Side-chain preferences at a nanobody interface with ChaB

The starting design is a 121-residue nanobody (VHH) that sits against a largely helical surface of the putative cation transport regulator ChaB, using all three of its binding loops (CDR1, CDR2 and CDR3) and part of its framework. Every structure and every judgement about binding here comes from computation, with no experimental measurement behind it.

ChaB sequence: MPYKNNSELPETVKENLPEHGQDIYREAFNSAWEEYKEPSERKGNASREETAHKVAWSAVKKKYEKDSKGNWVEKE

Starting nanobody: EVQLLESGGGEVQPGGSLRLSCAASGFTSSYLYKSWYRQAPGKQREWVSTIDDGGSTYYAESVKGRFTISRDNAKNTLYLQMSSLRAEDTAVYYCAALIPDPDDDELHLYWGQGTLVTVKP

Backbone model:
Amino acid sequence: MPYKNNSELPETVKENLPEHGQDIYREAFNSAWEEYKEPSERKGNASREETAHKVAWSAVKKKYEKDSKGNWVEKE
Amino acid sequence: EVQLLESGGGEVQPGGSLRLSCAASGFTSSYLYKSWYRQAPGKQREWVSTIDDGGSTYYAESVKGRFTISRDNAKNTLYLQMSSLRAEDTAVYYCAALIPDPDDDELHLYWGQGTLVTVKP
């Protein structure tokens, strides 16, 4: 299911990314979710959900990287 | 290395109950979701249930009301409580988790080796 706002994002995403990174994640997830839509909208479709999470995670990593302390920070 | 290990499978009579466990190791507490799948002989692997890291649960129509997914994040363990079991529930049950890999920080879907559940006819 697409995320309406950042508070609905997975805890792993909210706990590790600043708000702008969460914005990127949510927008990319929602776009990928629609792109890989099946006739059924049921939650738990691993292929669709797996794909959307991977696309969203990749989009975040274009702008953010994990530093030596384990914190996600913006790339230059 | 992230590893998933299922346990709790066995033989049961129709109408019976079993509780499956999936222990995760590899020193990660972060995940996007965890799921149960099953594969009956001669059939494709099918989705059973999912719990996301916020605790929301989802079920395939064929198991709603009979199966309950749960977790203990402190133990990195996923559970599937199966009740009112039927012959068509006979399958190898697999746990899966979508996790950031600690080595490359990419999301990977990890699978366990499976545990056999047999519901006698």

Residues are numbered sequentially along each chain, without an antibody scheme. The binder's CDR1 and CDR2 cover the target's Pro10 to Thr12, and CDR1 also reaches target Glu49 and His53. CDR3 follows the target helix from Glu50 to Lys61 and extends to Lys66 and Trp72. The binder's framework residues Tyr37 and Trp47 rest on target Ala46 and Gly44, respectively. This nanobody is the initial lead, and each design is made from the current lead and compared with it.

The first design changes binder Asp53 to Trp and Asp105 to Lys. In CDR2, Asp53 lies against target Pro10 and Glu11 and hydrogen-bonds to Thr12 and to the backbone of Glu11 and Thr12. In CDR3, Asp105 forms a salt bridge with target Lys66, touches Trp72 and makes backbone hydrogen bonds to Trp57 and Lys61. Predicted binding is much weaker, and no reliable pose emerges. Lost hydrogen bonds and a positive charge beside target Lys66 are both plausible causes.

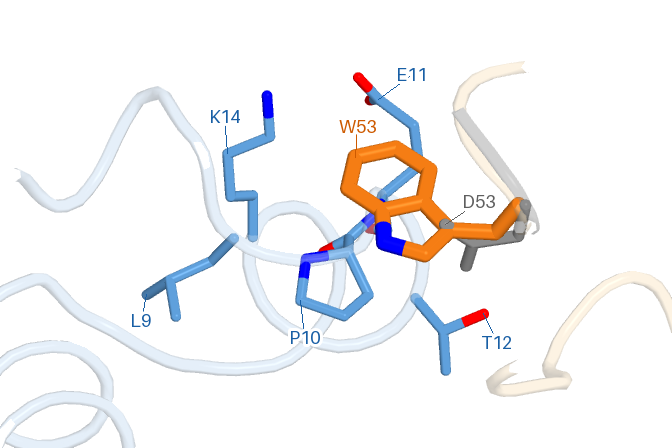
Binder Asp53 (old side chain, gray) to Trp (new, orange), overlaid on the earlier pose near target Pro10, Glu11 and Thr12 (blue). Throughout, dashed lines are the polar contacts of just the one model drawn; some don't hold up in repeat predictions, and the text doesn't count them.

The next design changes binder Ser30 to Gly in CDR1 and Asp52 to Tyr in CDR2. Ser30 rests on target Thr12, while Asp52 has no consistent partner. The modelled interaction gets much stronger, and both changes are carried forward. Gly30 only grazes Thr12, which binder Leu32 now contacts. Tyr52 fits against target Pro10, Glu49 and His53, hydrogen-bonding to the latter two. An uncharged, polar ring plausibly suits the surroundings of Glu49 better than an acid, although this design cannot divide the credit between the changes.

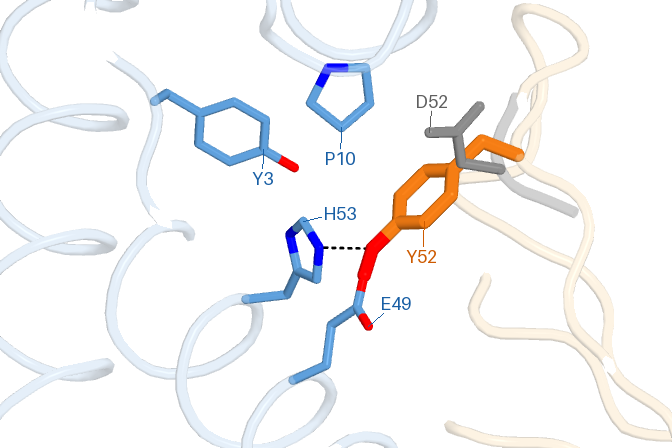
Binder Asp52 to Tyr, with target Tyr3, Pro10, Glu49 and His53.

In CDR2, binder Gly54, which only brushes target Glu11, is changed to Thr. Predicted binding is improved, and this becomes the current lead. Thr54 lies against target Pro10 and Glu11, and binder Tyr58 gains contact with target Met1. A small side chain appears to fill space that glycine leaves empty.

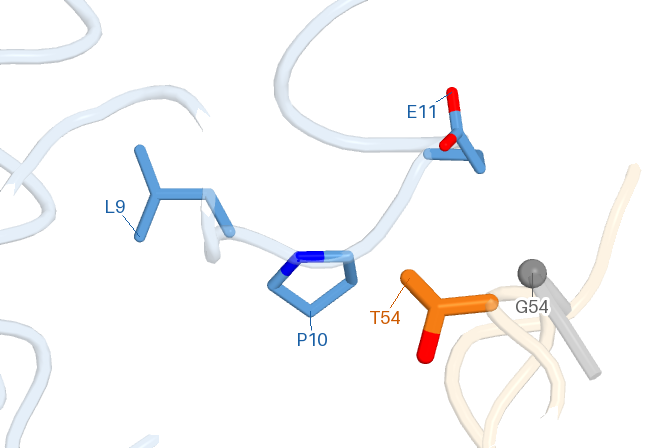
Binder Gly54 to Thr, beside target Leu9, Pro10 and Glu11.

Binder Tyr52 to Ser replaces the ring that meets target Pro10, Glu49 and His53. The change is expected to reduce affinity greatly, and the nanobody cannot be placed with confidence. Serine keeps a hydroxyl but is probably too short to bring it to the same partners.

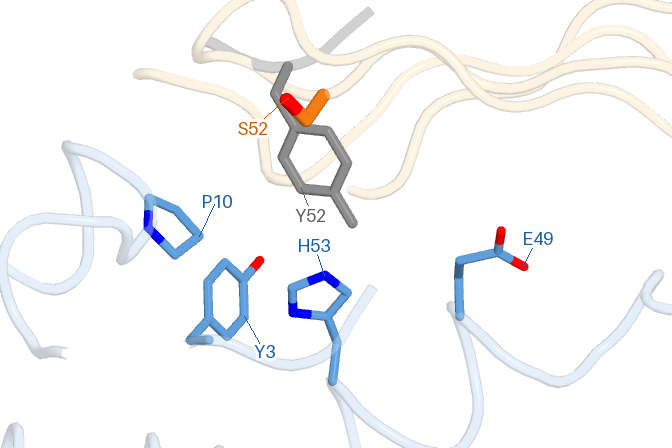
Binder Tyr52 to Ser, with target Tyr3, Pro10, Glu49 and His53.

Binder Asp105 to Ile alters the CDR3 residue that pairs with target Lys66 and touches Trp72. This is predicted to be very harmful. No dependable pose remains, but the likely cost is the salt bridge, which a hydrocarbon side chain cannot form.

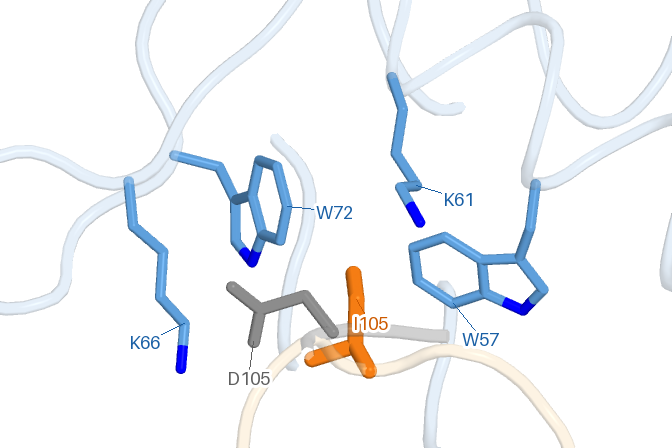
Binder Asp105 to Ile, among target Trp57, Lys61, Lys66 and Trp72.

Another design changes binder Asp53, the hydrogen-bond partner of target Glu11 and Thr12, to Tyr. Predicted binding is sharply reduced, leaving the pose uncertain. A short carboxylate is well suited to the exposed backbone NH groups at the start of a helix, and a bulky ring probably cannot take over this capping role.

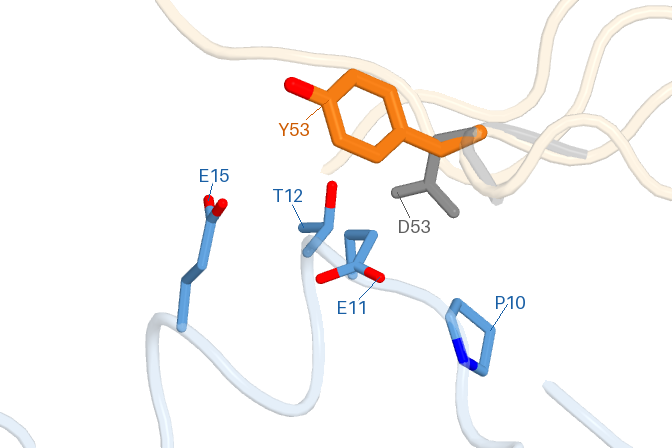
Binder Asp53 to Tyr, overlaid on the earlier pose near target Pro10, Glu11, Thr12 and Glu15.

Binder Asp105 to Glu and Leu107 to Val come together in CDR3. Asp105 pairs with target Lys66, and Leu107 lies across target His53, Lys54 and Trp57. The modelled interaction gets much weaker, with no trustworthy pose. Both changes preserve chemical character, which suggests that side-chain length or shape matters at one or both positions.

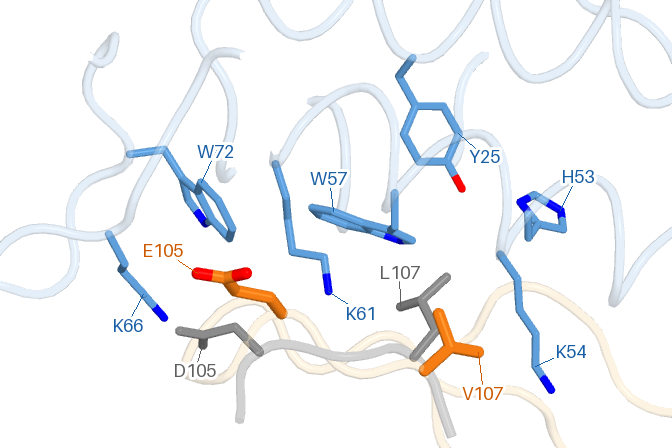
Binder Asp105 to Glu and Leu107 to Val, with target residues including His53, Lys54, Trp57 and Lys66.

Binder Leu107 to Pro acts alone on the contact with target His53, Lys54 and Trp57. Predicted binding is far weaker. Proline still meets His53 and Trp57 but misses Lys54. Although binder Asp105 gains a hydrogen bond to target Trp72, binder Tyr31 and Leu32 lose their contacts with target Thr12, and binder Tyr52 leaves target Pro10. Proline's shorter reach and constrained backbone may disturb the seating of the other loops.

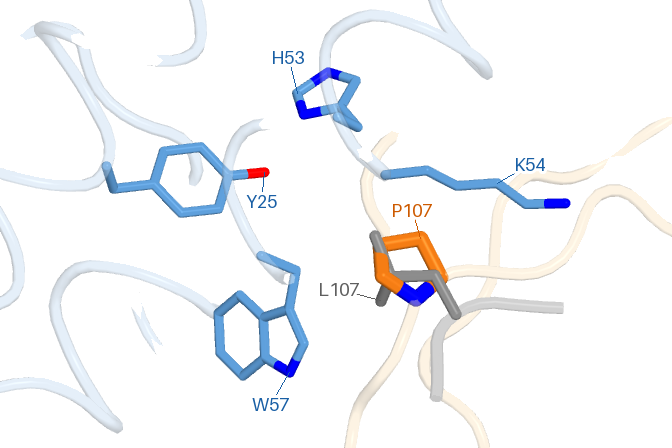
Binder Leu107 to Pro, beside target Tyr25, His53, Lys54 and Trp57.

The following design combines binder Asp53 to Ser with Leu109 to Gly. Asp53 hydrogen-bonds to target Glu11 and Thr12, while Leu109, in CDR3, leans on target Glu50. Together they are expected to reduce affinity substantially, and no clear pose is found. Serine lacks the capping carboxylate and glycine has no side chain to bury, so either could be responsible.

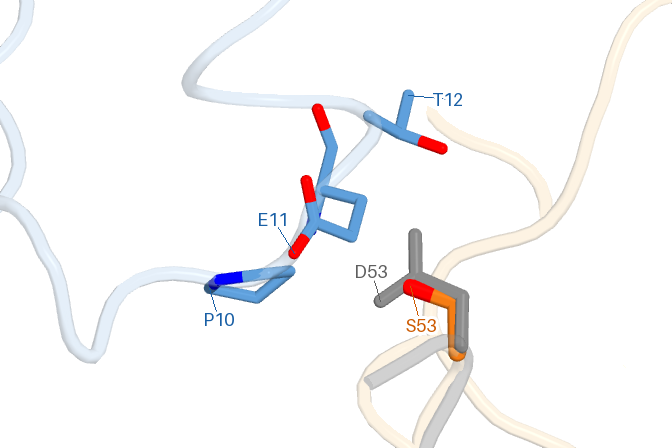
Binder Asp53 to Ser, overlaid on the earlier pose with target Pro10, Glu11 and Thr12.

In CDR1, binder Tyr31, whose backbone hydrogen-bonds to target Thr12, becomes His. Predicted binding is greatly reduced. The nanobody shifts, His31 finds no lasting partner, and binder Leu32 and Tyr33 come away from target His53. New contacts, including a hydrogen bond from binder Tyr37 to target Glu49, apparently fail to compensate. The original backbone contact does not explain why this side chain matters.

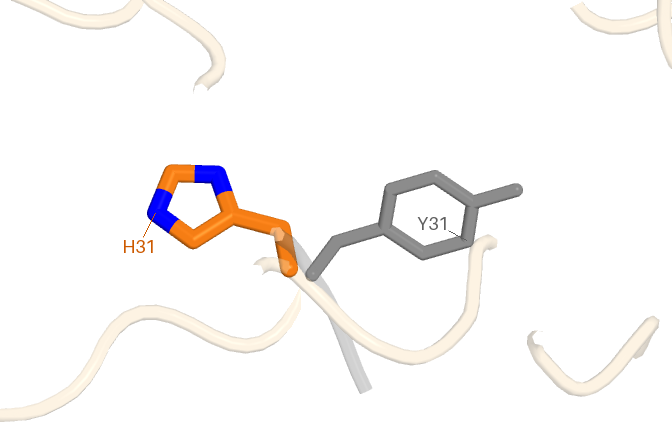
Binder Tyr31 to His, with the old binder overlaid on the new pose and no target residue near enough to draw.

Binder Asp105 to Gln is paired with Leu109 to Arg, at residues that respectively form the salt bridge to target Lys66 and touch target Glu50. The combination is predicted to be very harmful and yields no reliable pose. Removing the charge at position 105 is a plausible cause, though arginine may also fit poorly despite the nearby acid.

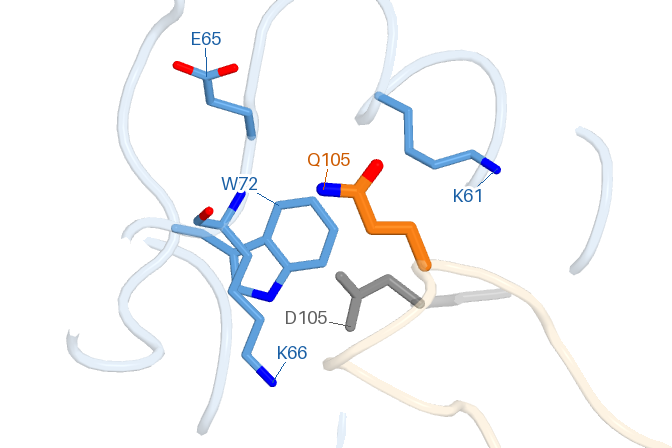
Binder Asp105 to Gln, with target Lys61, Glu65, Lys66 and Trp72.

Binder Tyr52 to Phe removes just the hydroxyl from the ring that contacts target Pro10, Glu49 and His53. The modelled interaction gets far weaker, and the placement becomes uncertain. The hydrogen bonds to Glu49 and His53 therefore seem important. Read alongside the serine design, this suggests that the site needs ring and hydroxyl together.

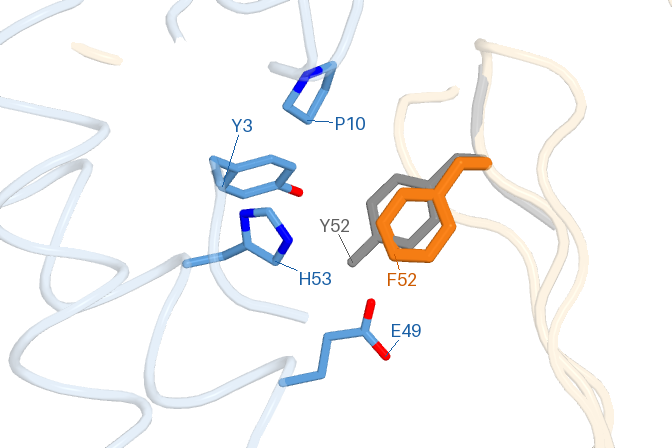
Binder Tyr52 to Phe, overlaid on the earlier pose with target Tyr3, Pro10, Glu49 and His53.

Next come binder Tyr58 to Val in CDR2 and Glu106 to Phe in CDR3. Tyr58 touches target Met1, and Glu106 forms a salt bridge with target Lys61. Predicted binding is much weaker, without a dependable pose. Loss of the charge pair may contribute, but it cannot be separated from loss of the tyrosine.

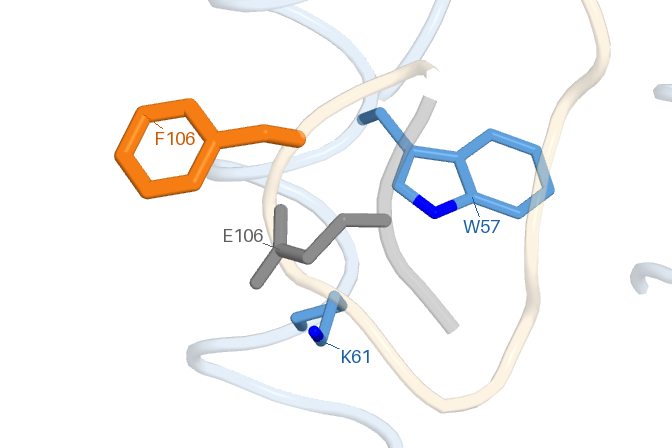
Binder Glu106 to Phe, overlaid on the earlier pose beside target Trp57 and Lys61.

Binder Tyr52 to Arg puts a positive charge where the tyrosine hydrogen-bonds to target Glu49 and His53. This is expected to reduce affinity markedly. Arg52 does form a salt bridge with Glu49, and it reaches target Met1 and Tyr3, but it leaves Pro10 and His53. The nanobody moves, and binder Tyr31 and Asp53 each lose a hydrogen bond to target Thr12. The new charge pair seems to come at the expense of the surrounding fit.

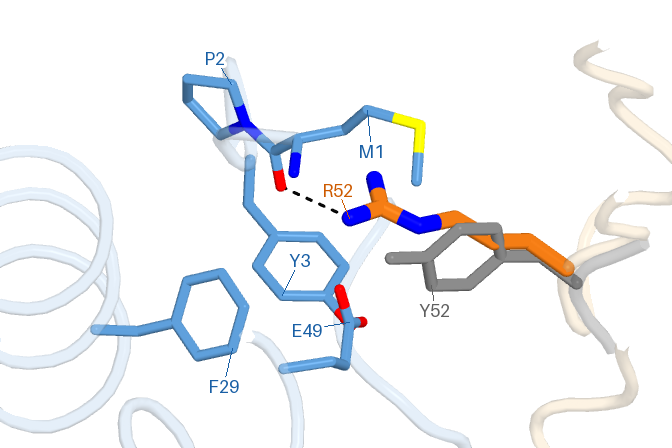
Binder Tyr52 to Arg, with the old binder overlaid on the new pose near target Met1, Tyr3 and Glu49.

Binder Pro102 to Ser concerns a CDR3 residue with no regular target contact. Predicted binding is essentially unchanged, and the current lead keeps its proline. Serine likewise has no steady partner, although binder Tyr33 picks up contact with target Glu49. The position probably tolerates the change because it lies outside the contact surface.

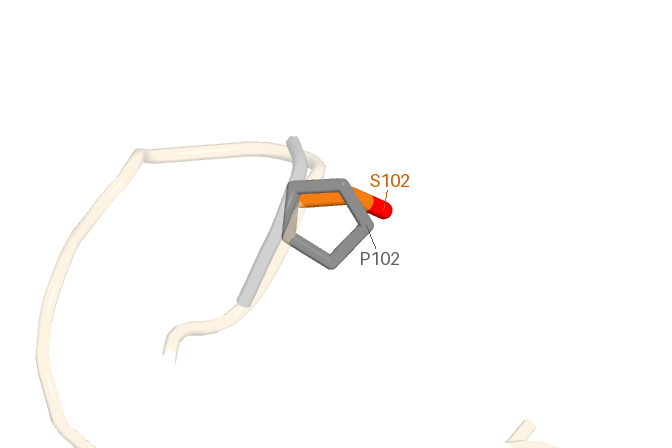
Binder Pro102 to Ser, with no target residue close enough to show.

In CDR2, binder Tyr52 to Glu accompanies Thr54 to Leu. Tyr52 meets target Pro10, Glu49 and His53, and Thr54 meets target Pro10 and Glu11. The modelled interaction gets much weaker. Glu52 sits against the like-charged target Glu49, Leu54 contacts target Glu8 instead, and binder Asp53 loses its hydrogen bonds to target Thr12. Charge repulsion is a likely factor, though the larger leucine may also displace the loop.

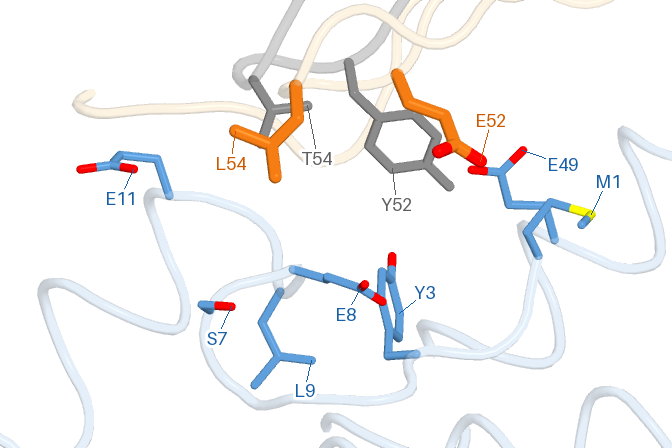
Binder Tyr52 to Glu and Thr54 to Leu, with target residues including Glu8, Glu11 and Glu49.

Binder Tyr31 to Phe keeps an aromatic ring on the residue whose backbone bonds to target Thr12. Predicted binding is strongly reduced. That bond survives, yet the nanobody shifts, separating binder Leu32 from target Pro10 and binder Tyr37 and Trp47 from target Ala46. Since histidine also moves the pose, tyrosine may help to organize CDR1, but the contacts reveal no direct role for its hydroxyl.

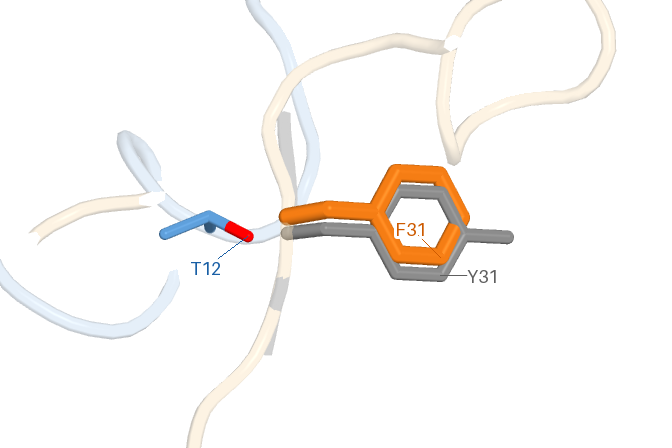
Binder Tyr31 to Phe, beside target Thr12.

Binder Pro100, a CDR3 residue resting on target Trp57, is changed to Leu. The change is expected to enhance affinity and is kept. Leu100 retains the contact with Trp57 and also reaches target Thr12, while binder Asp104 loses its backbone hydrogen bond to target Lys61. The longer nonpolar side chain appears to bridge two target helices, which may outweigh that loss.

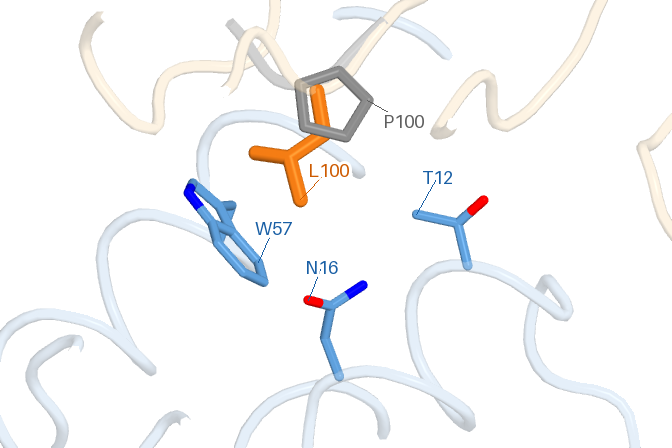
Binder Pro100 to Leu, with target Thr12, Asn16 and Trp57.

This design is the best overall and carries Ser30 to Gly, Asp52 to Tyr, Gly54 to Thr and Pro100 to Leu. Its predicted binding is much stronger than that of the starting nanobody, and its interface is modelled with confidence.

Final nanobody: EVQLLESGGGEVQPGGSLRLSCAASGFTSGYLYKSWYRQAPGKQREWVSTIYDTGSTYYAESVKGRFTISRDNAKNTLYLQMSSLRAEDTAVYYCAALILDPDDDELHLYWGQGTLVTVKP

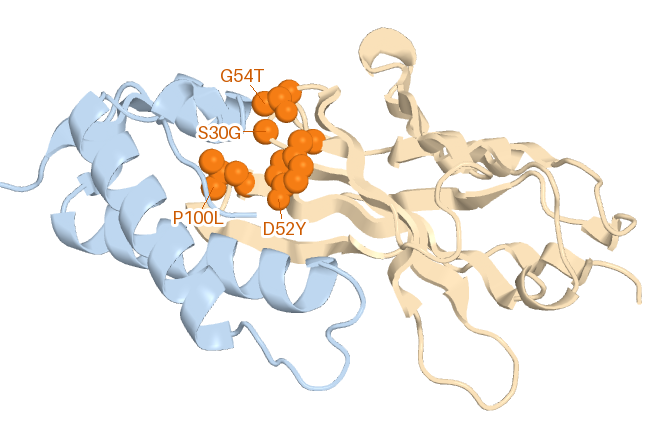
The whole final complex, with ChaB in pale blue, the nanobody in pale orange and the side chains that differ from the start as orange spheres.

The predictions favor a binder that joins ChaB's Pro10 to Thr12 segment to the helix bearing Glu49, His53 and Trp57. In the binder's CDR2, they favor Tyr52, with a ring for packing and a hydroxyl for target Glu49 and His53; Asp53, a short acid for the backbone of target Glu11 and Thr12; and a small side chain such as Thr54 against target Pro10. In CDR3, they favor leucines at positions 100 and 107 against target Trp57, and Asp105 opposite target Lys66. In CDR1, they favor keeping Tyr31, beside the Leu32 and Tyr33 that cover target His53. Binder Gly30, Glu106 (paired with target Lys61) and Leu109 (on target Glu50) are reasonable to retain, although none is tested alone.

The predictions disfavor aromatic bulk at binder position 53, a nonpolar replacement for the acid at 105, proline at 107, and short or charged residues at 52. Even Tyr to Phe, at 31 or 52, carries a large predicted cost. What they reward is a side chain that extends contact from a lightly engaged position while leaving the main hydrogen bonds and salt bridges in place.